The target is uS2m, a protein of the small subunit of the mitochondrial ribosome.

Target sequence: MLPRYLRNSIKNSGLYLRNNSTVAQTVPQKEPENTQESVPKRSNPLEHPDYFHVHNLFTVKDLFDARVHFGHKEGSLNEYMTPYLYGSRLGHLIFDLDITADHLRKALNFAAHIAYRGGIICFFNRNALNAHLVERTAQECGEYAHTRFWRGGIFTNANHQFGAITRLPDLCIFLNTQNNILSQHTAVRDSAKMLIPTIGIVDSNCNPNLVTYPVPGNDDTPCAIELYCKLFKAAILRGKEERMKLLQES

Starting binder, a 94-residue miniprotein: SFSFFFFFFFLLFFFSSSSGKENAEELYKKVAPRLLKLLKMYDVDEEVMERVERRLEEGNLEEAAEIGYRYLKRKYGDNFDLGFFQYYFFKAFR

The two are predicted to dock like this:
Amino acid sequence: MLPRYLRNSIKNSGLYLRNNSTVAQTVPQKEPENTQESVPKRSNPLEHPDYFHVHNLFTVKDLFDARVHFGHKEGSLNEYMTPYLYGSRLGHLIFDLDITADHLRKALNFAAHIAYRGGIICFFNRNALNAHLVERTAQECGEYAHTRFWRGGIFTNANHQFGAITRLPDLCIFLNTQNNILSQHTAVRDSAKMLIPTIGIVDSNCNPNLVTYPVPGNDDTPCAIELYCKLFKAAILRGKEERMKLLQES
Amino acid sequence: SFSFFFFFFFLLFFFSSSSGKENAEELYKKVAPRLLKLLKMYDVDEEVMERVERRLEEGNLEEAAEIGYRYLKRKYGDNFDLGFFQYYFFKAFR
């Protein structure tokens, strides 16, 4: 059986593209003459610092209103989280949201670039209260979620457990990095062993060292988790939208 | 940097474990062509490519990879940090 992209895609895409373009109305008057003649054959998103416009998806105020800055009690501090903290208030650790915003913007940018490249993204969550939200978020952006218990070897023994053909994610997004017994989610370590980049919300009691893109912040409060899900969904969808434009040009 | 050093160690363990091979020459044969393919894909300058190729000829795979990573990080900034390098490099092996 021939690959479908060889049989019909060139002829059909050319025909459909021209017909659809003819039905579309003319471009608004404000851009008629100057931009189209210099468009490069292939735009390289890596050359633009915010190609997918993720920097403006949120403000520091949005993080504050969602309670992202609230960490755990002082006694639960992981020493490696100290650089991300503003201080403590009323016995609770408080994140520096300027630092959190910078890390979150880098994470959103990376997720958008992976989605643009057609990469497989998997969301991870161990808090049962958020399982439906995380699963819906993944479904709405056309990606995957794993919200149940993690069997050791899913990544590292994939060929042995699932046969010769196994598709690993290209990016793992952890909405929390600890399981219910306050130890690190095993998938974080397993992703590092498989050289899969990871994004993770790291609360004040979490170890950020194996997470490629740590986002220091609250991993407990429902409104914080809702904000993270909304932002990552938006970034992924923007990457996919630009990918669809790229595929139409071919 | 310290993070790139750990990334490179995980890469070496990944290829050693999957192949079962023990000698550095076989690891070099697997990694060096893929490193060069990645760098050519992103239009690395000829001068940098020559420095990378010289380190590969010397058998210094880690330094060759670091030269390429530092160039791409400088050229693309935050759009080519360790996570991007990890993704693009590993994608070529999957």
């Amino acid at each position: 059986m021939l690959p479908r992209y060889l049989r019909n895609s060139i002829k059909n895409s050319g025909l459909y593209l021209r017909n659809n373009s003819t039905v579309a109305q003319t471009v608004p008057q404000k851009e008629p003459e100057n931009t189209q003649e210099s468009v490069p054959k292939r735009s390289n998103p890596l050359e633009h610092p915010d190609y997918f416009h993720v920097h403006n998806l949120f403000t520091v105020k949005d993080l504050f209103d969602a309670r992202v800055h609230f960490g755990h009690k002082e006694g639960s501090l992981n020493e490696y989280m100290t650089p991300y903290l503003y201080g403590s208030r009323l016995g609770h650790l408080i994140f520096d949201l300027d630092i959190t915003a910078d890390h979150l913007r880098k994470a959103l940018n990376f997720a958008a670039h992976i989605a643009y490249r057609g990469g497989i993204i998997c969301f991870f969550n161990r808090n049962a209260l958020n399982a439906h939200l995380v699963e819906r978020t993944a479904q709405e952006c056309g990606e995957y979620a794993h919200t149940r218990f993690w069997r050791g070897g899913i990544f590292t023994n994939a060929n042995h457990q699932f046969g010769a053909i196994t598709r690993l994610p290209d990016l793992c997004i952890f909405l929390n990095t600890q399981n219910n017994i306050l130890s690190q989610h095993t998938a974080v370590r397993d992703s590092a062993k498989m050289l899969i980049p990871t994004i993770g919300i790291v609360d004040s009691n979490c170890n950020p060292n194996l997470v490629t893109y740590p986002v220091p912040g609250n991993d407990d409060t429902p409104c914080a988790i809702e904000l993270y899900c909304k932002l990552f969904k938006a970034a992924i969808l923007r990457g996919k939208e630009e990918r669809m434009k790229l595929l139409q040009e071919s | 940097s310290f993070s790139f050093f750990f990334f490179f160690f995980f890469l070496l363990f990944f290829f050693s474990s999957s192949s079962g091979k023990e000698n550095a020459e076989e690891l070099y044969k697997k990694v060096a062509p893929r490193l060069l393919k990645l760098l050519k894909m992103y239009d690395v300058d000829e001068e940098v490519m020559e420095r990378v190729e010289r380190r590969l000829e010397e058998g210094n795979l880690e330094e060759a990879a670091e030269i390429g990573y530092r160039y791409l990080k400088r050229k693309y900034g935050d759009n080519f940090d360790l996570g991007f390098f990890q993704y693009y490099f590993f994608k070529a092996f999957r």

The target's site spans helical residues such as Leu46, Phe110 and His113, loop residues such as Asp170 and Leu195, and the strand residue Tyr213. All structures and binding changes here come from computer prediction, not measurement. Each variant mutates the incumbent, the best binder so far.

Problem: What is the expected effect of mutating tyrosine 76 to lysine, aspartate 81 to threonine, glutamine 86 to alanine and tyrosine 88 to serine?

Solution: Binding is expected to diminish greatly. In the incumbent, Tyr76 rests on the target's Leu46 and Glu47, Asp81 hydrogen-bonds to its Tyr213, and Gln86 and Tyr88 touch its Pro197 and Arg117. The variant has no reliable placement, and blame cannot be apportioned.

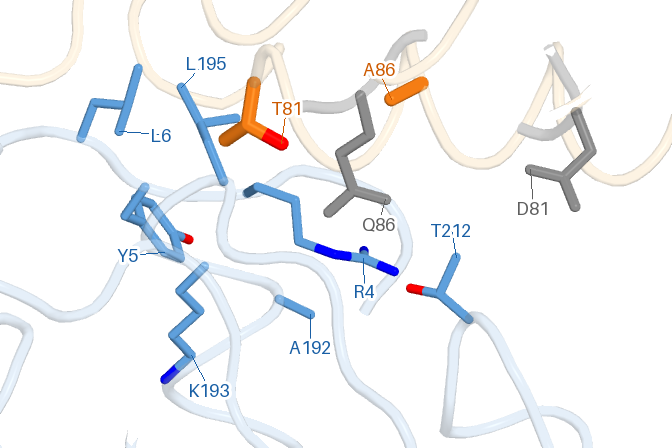
Glutamine 86 to alanine and aspartate 81 to threonine, with old side chains gray, new ones orange and target residues, including Leu195 and Thr212, blue. Each close-up shows one of several predicted models, with close polar atoms joined by dashes; the text follows the consensus of the predictions, so the two can differ.

Problem: Does phenylalanine 84 to asparagine render the binder less effective?

Solution: Yes, it is predicted to be far less effective. Phe84, in the binder's fifth helix, lies against the target's Leu46, Phe110 and His113. Small, polar asparagine probably cannot fill this largely nonpolar patch, and no dependable pose emerges.

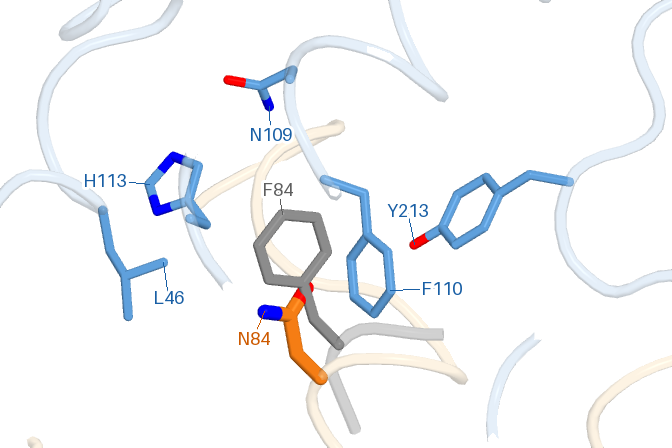
Phenylalanine 84 to asparagine, overlaid on the earlier pose, beside target Leu46, Phe110 and His113.

Problem: How would glycine 83 to proline, phenylalanine 90 to histidine and arginine 94 to lysine change engagement?

Solution: Modelled engagement weakens sharply, leaving the pose uncertain. Gly83 grazes the target's Phe110 and Pro197, Phe90 covers its Leu195, and the terminal Arg94 forms a salt bridge with its Asp170. Lysine keeps the charge, but proline may distort the fifth helix and histidine is less hydrophobic.

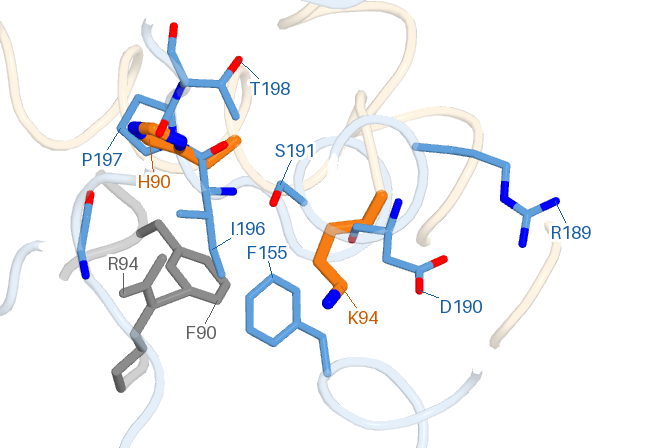
Arginine 94 to lysine and phenylalanine 90 to histidine, overlaid on the earlier pose, near target Asp170 and Ile196.

Problem: Is the variant with phenylalanine 80 to glutamine, glycine 83 to tyrosine and arginine 94 to methionine a tighter or looser binder?

Solution: Much looser, by prediction, with no trustworthy pose. The loop residue Phe80 only brushes the target's Leu46. Tyrosine may crowd the space around Gly83, and methionine cannot form a salt bridge with the target's Asp170.

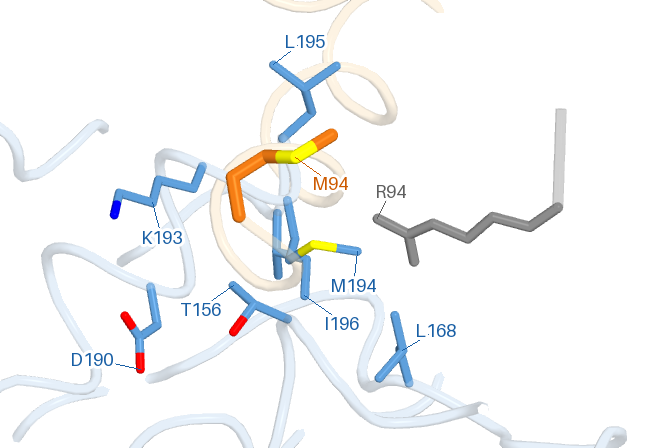
Arginine 94 to methionine, overlaid on the earlier pose, near target Leu195 and Ile196.

Problem: Does mutating asparagine 79 to proline and glutamine 86 to lysine improve binding?

Solution: No, predicted binding is worse, and the placement is unreliable. From a binder loop, Asn79 hydrogen-bonds to the target's Asn109 and the backbone of its Leu46 and His48. Proline lacks the amide for this, though the added charge near the target's Pro197 could also matter.

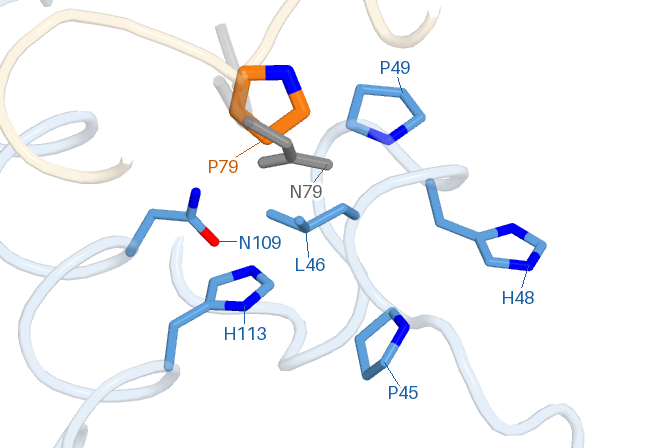
Asparagine 79 to proline, near target Leu46, His48 and Asn109.

Problem: Does phenylalanine 90 to glutamate enhance affinity over the incumbent?

Solution: No, computed affinity is greatly diminished, and no pose is convincing. The mutation swaps a fifth-helix ring lying on the target's Leu195 for a charge, which presumably suits that greasy neighbor poorly.

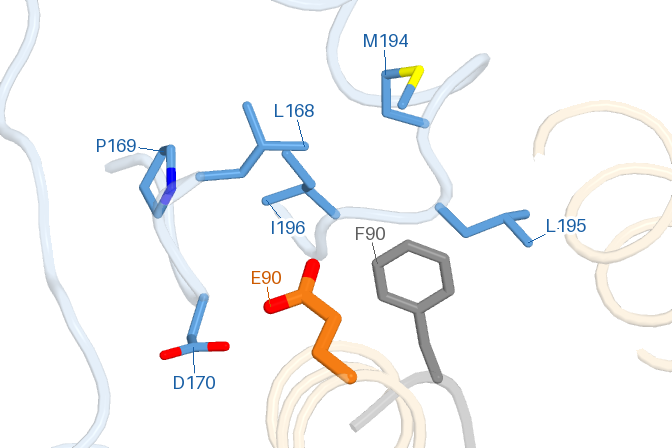
Phenylalanine 90 to glutamate, overlaid on the earlier pose, near target Asp170 and Leu195.

Problem: What should be expected from asparagine 23 to aspartate with arginine 70 to asparagine?

Solution: Essentially no effect on binding is expected. These positions, in the second and fourth helices, have no consistent target contact before or after. The pose shifts, but the incumbent stays.

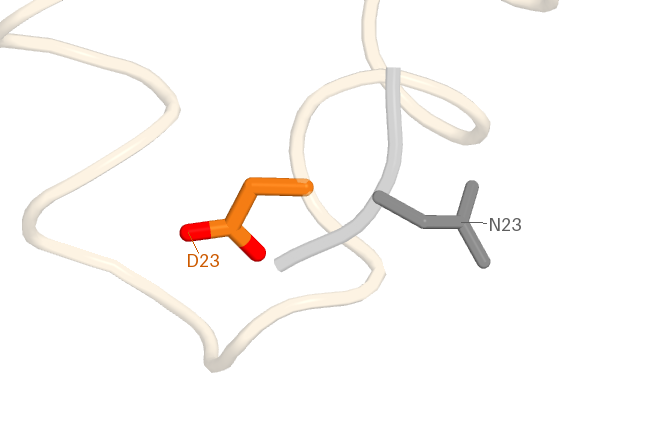
Asparagine 23 to aspartate, with the old binder overlaid on the new pose and no target residue nearby.

Problem: Do tyrosine 28 to tryptophan and phenylalanine 84 to tyrosine make the binder less effective?

Solution: No, it is predicted to be more effective, and both mutations carry forward. Tyr84 keeps the ring against the target's Leu46, Phe110 and His113 and hydrogen-bonds to its Asn109, while the backbone bond to its Tyr213 goes. As the pose shifts, binder Asn79 lets go of Asn109, and binder Tyr76 and Tyr88 bond to target Asn44 and His113. Tyr84 plausibly helps, but Trp28, off the interface, could contribute.

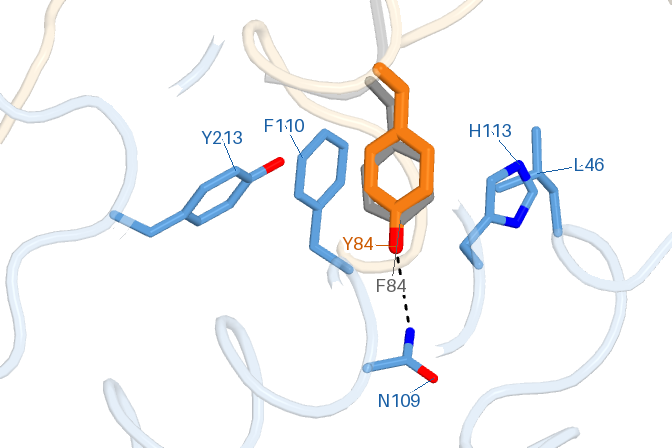
Phenylalanine 84 to tyrosine, among target Leu46, Asn109, Phe110 and His113.

Problem: How do phenylalanine 14 to leucine, alanine 24 to glutamate and lysine 29 to glutamate alter engagement?

Solution: They weaken modelled engagement. Position 14, in the first helix, loses the target's Leu195, which binder Phe15 picks up. Binder Phe10, Phe13 and Phe80 also lose contacts, although Asn79 regains its bond to target Asn109. Neither glutamate steadily touches the target, so the cause of the rearrangement is unclear.

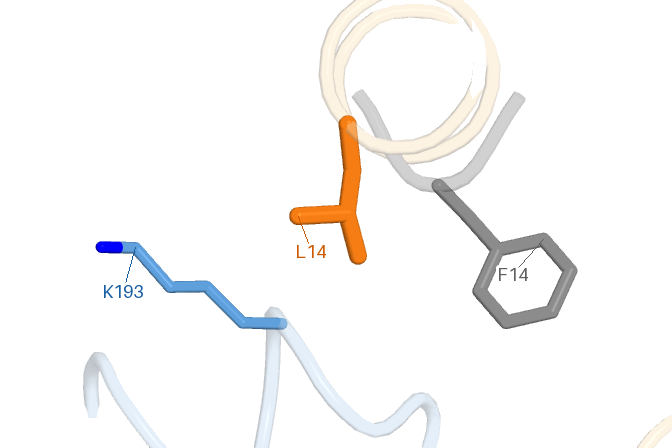
Phenylalanine 14 to leucine near target Lys193, with the old binder overlaid on the new pose.

Problem: Does leucine 61 to isoleucine give a tighter or looser binder?

Solution: Neither; predicted affinity roughly matches the incumbent's, and the mutation is dropped. The pose moves, but this conservative fourth-helix swap has no regular contact with the target.

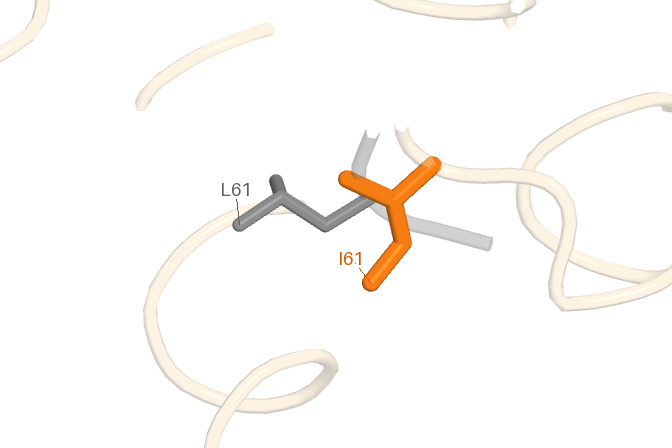
Leucine 61 to isoleucine, with no target residue close enough to show.

Problem: Is binding improved by leucine 12 to tyrosine, alanine 24 to glutamate, lysine 40 to glutamate and phenylalanine 90 to methionine?

Solution: Yes, according to the prediction, and this variant becomes the incumbent. Flexible, nonpolar Met90 still covers the target's Leu195, so a ring appears unnecessary there. The others, in the first two helices, lack steady target contacts. The pose shifts, and no single mutation can be credited.

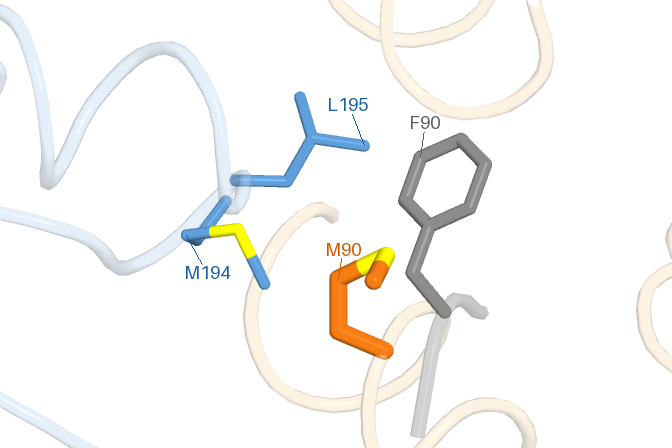
Phenylalanine 90 to methionine beside target Met194 and Leu195, with the old binder overlaid on the new pose.

Problem: Is affinity enhanced by phenylalanine 2 to tyrosine, phenylalanine 10 to isoleucine, aspartate 43 to leucine and lysine 91 to glutamate?

Solution: No, predicted affinity is diminished. Position 10 trades the target's Ala192, Lys193 and Leu210 for its Leu195, position 2 stops grazing its Asn209, and Leu43 remains off the interface. Glu91 replaces a possible repulsion from target Arg167 with a salt bridge to target Arg117. That attractive pairing is apparently outweighed, perhaps by losing the broad Phe10 ring.

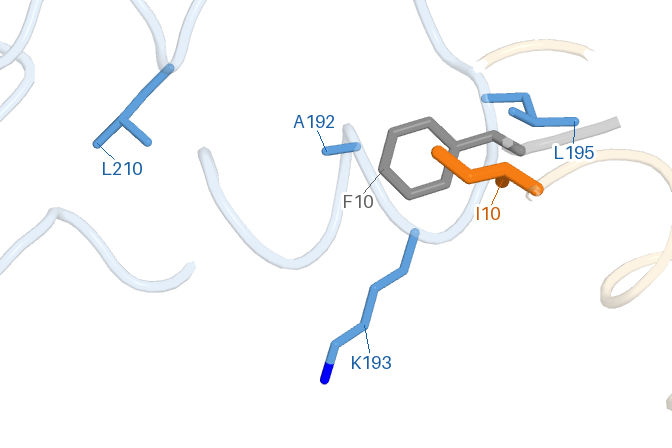
Phenylalanine 10 to isoleucine, near target Ala192, Lys193, Leu195 and Leu210.

Problem: What is the expected effect of tyrosine 42 to phenylalanine?

Solution: It is expected to enhance binding, and it is kept. Either ring, in the binder's second helix, meets the target's Leu46, and shedding the hydroxyl may suit that nonpolar partner. In the shifted pose, binder Tyr88 also settles on Leu46, giving up a hydrogen bond to target Arg117.

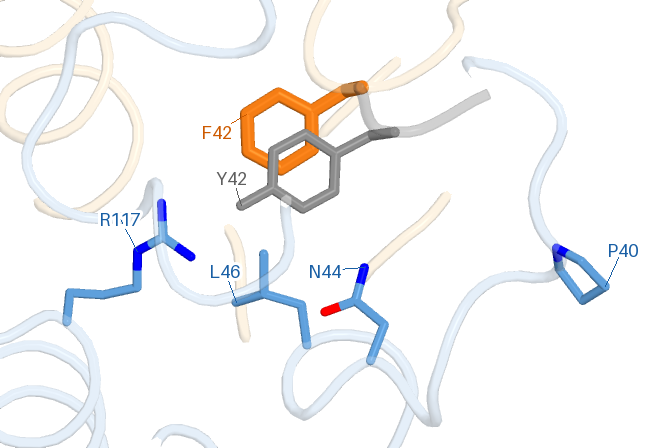
Tyrosine 42 to phenylalanine, near target Asn44, Leu46 and Arg117.

Problem: Is the binder less effective with phenylalanine 14 to leucine, glutamate 62 to valine and phenylalanine 93 to glutamine?

Solution: No, it is modelled as more effective, and all three are retained. This time Leu14 holds the target's Met194 and Leu195, and binder Phe13 gains its Lys193. Leucine's fit therefore seems to depend on the surrounding sequence. Val62 and Gln93 make no lasting target contact, and the contacts leave the source of the gain unsettled.

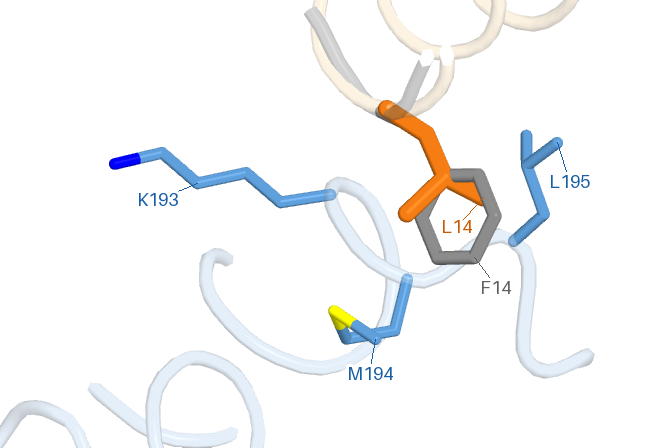
Phenylalanine 14 to leucine beside target Lys193, Met194 and Leu195, with the old binder overlaid on the new pose.

Problem: How would phenylalanine 2 to isoleucine, tyrosine 76 to valine and tyrosine 88 to glutamine affect engagement?

Solution: Predicted engagement weakens greatly, and the pose becomes doubtful. In the incumbent, Phe2 lies on the target's Leu210 and Thr212, while both tyrosines press on its Leu46. Smaller replacements probably cover these surfaces less well.

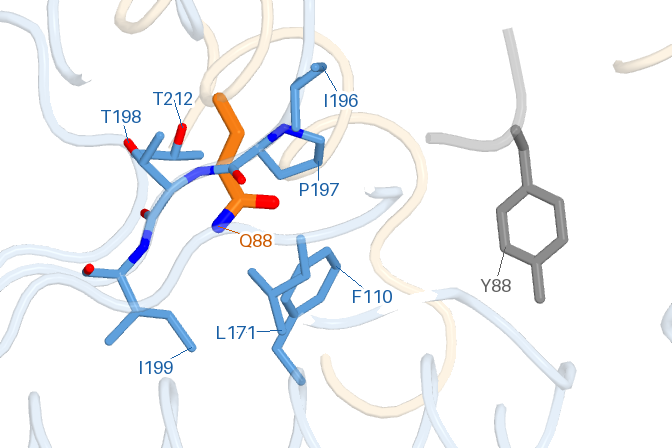
Tyrosine 88 to glutamine, overlaid on the earlier pose, near target Phe110, Ile196 and Pro197.

Problem: Is binding tighter or looser with phenylalanine 10 to asparagine, leucine 11 to aspartate, phenylalanine 42 to glutamine and tyrosine 84 to asparagine?

Solution: Far looser in the prediction, with a different pose. Positions 10 and 11 leave the target surface around Lys193, Leu195 and Leu210, Gln42 scarcely reaches its Leu46, and Asn84 retains only its Phe110. Polar groups likely substitute poorly for this hydrophobic packing.

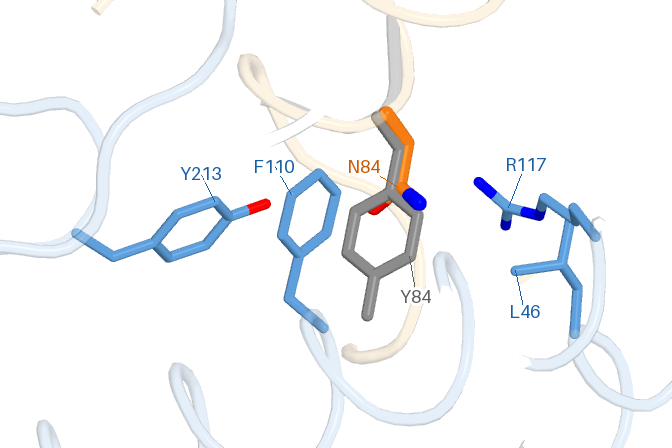
Tyrosine 84 to asparagine near target Leu46 and Phe110, with the old binder overlaid on the new pose.

The best design is the incumbent that acquired Leu14, Val62 and Gln93. It also carries Tyr12, Glu24, Trp28, Glu40, Phe42, Tyr84 and Met90, and is predicted to bind far better than the start, with a confidently modelled interface.

Final sequence: SFSFFFFFFFLYFLFSSSSGKENEEELWKKVAPRLLKLLEMFDVDEEVMERVERRLEEGNLVEAAEIGYRYLKRKYGDNFDLGYFQYYFMKAQR

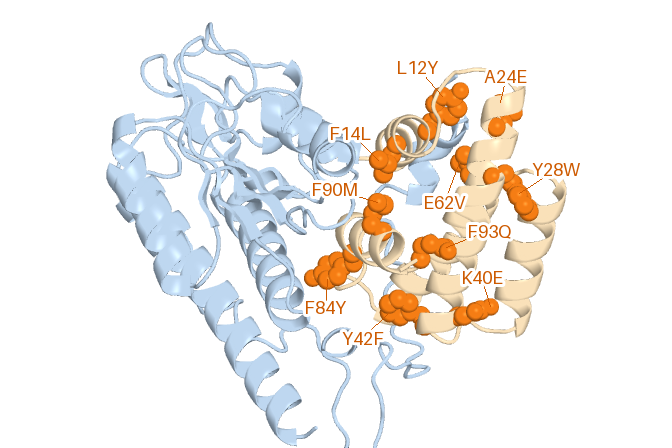
The final complex, with the target pale blue, the binder pale orange and side chains that differ from the start as orange spheres.

For this target, the predictions favor hydrophobic coverage of two regions. Around its Leu46 and Phe110, they favor an aromatic ring at binder position 84 and phenylalanine at 42, supported by Tyr76 and Tyr88. Around its Leu195 and Leu210, they favor nonpolar side chains, as at binder Phe10, Leu11, Leu14 and Met90. Binder Asn79, Asp81 and Tyr84 supply hydrogen bonds, and Lys91 pairs with target Asp170, though none of these bonds is tested alone. The clearest things to avoid are asparagine at 84 and glutamate at 90. Variants that enlarge Gly83, put proline at 79 or strip several interface rings also fare poorly, but only as combinations of mutations.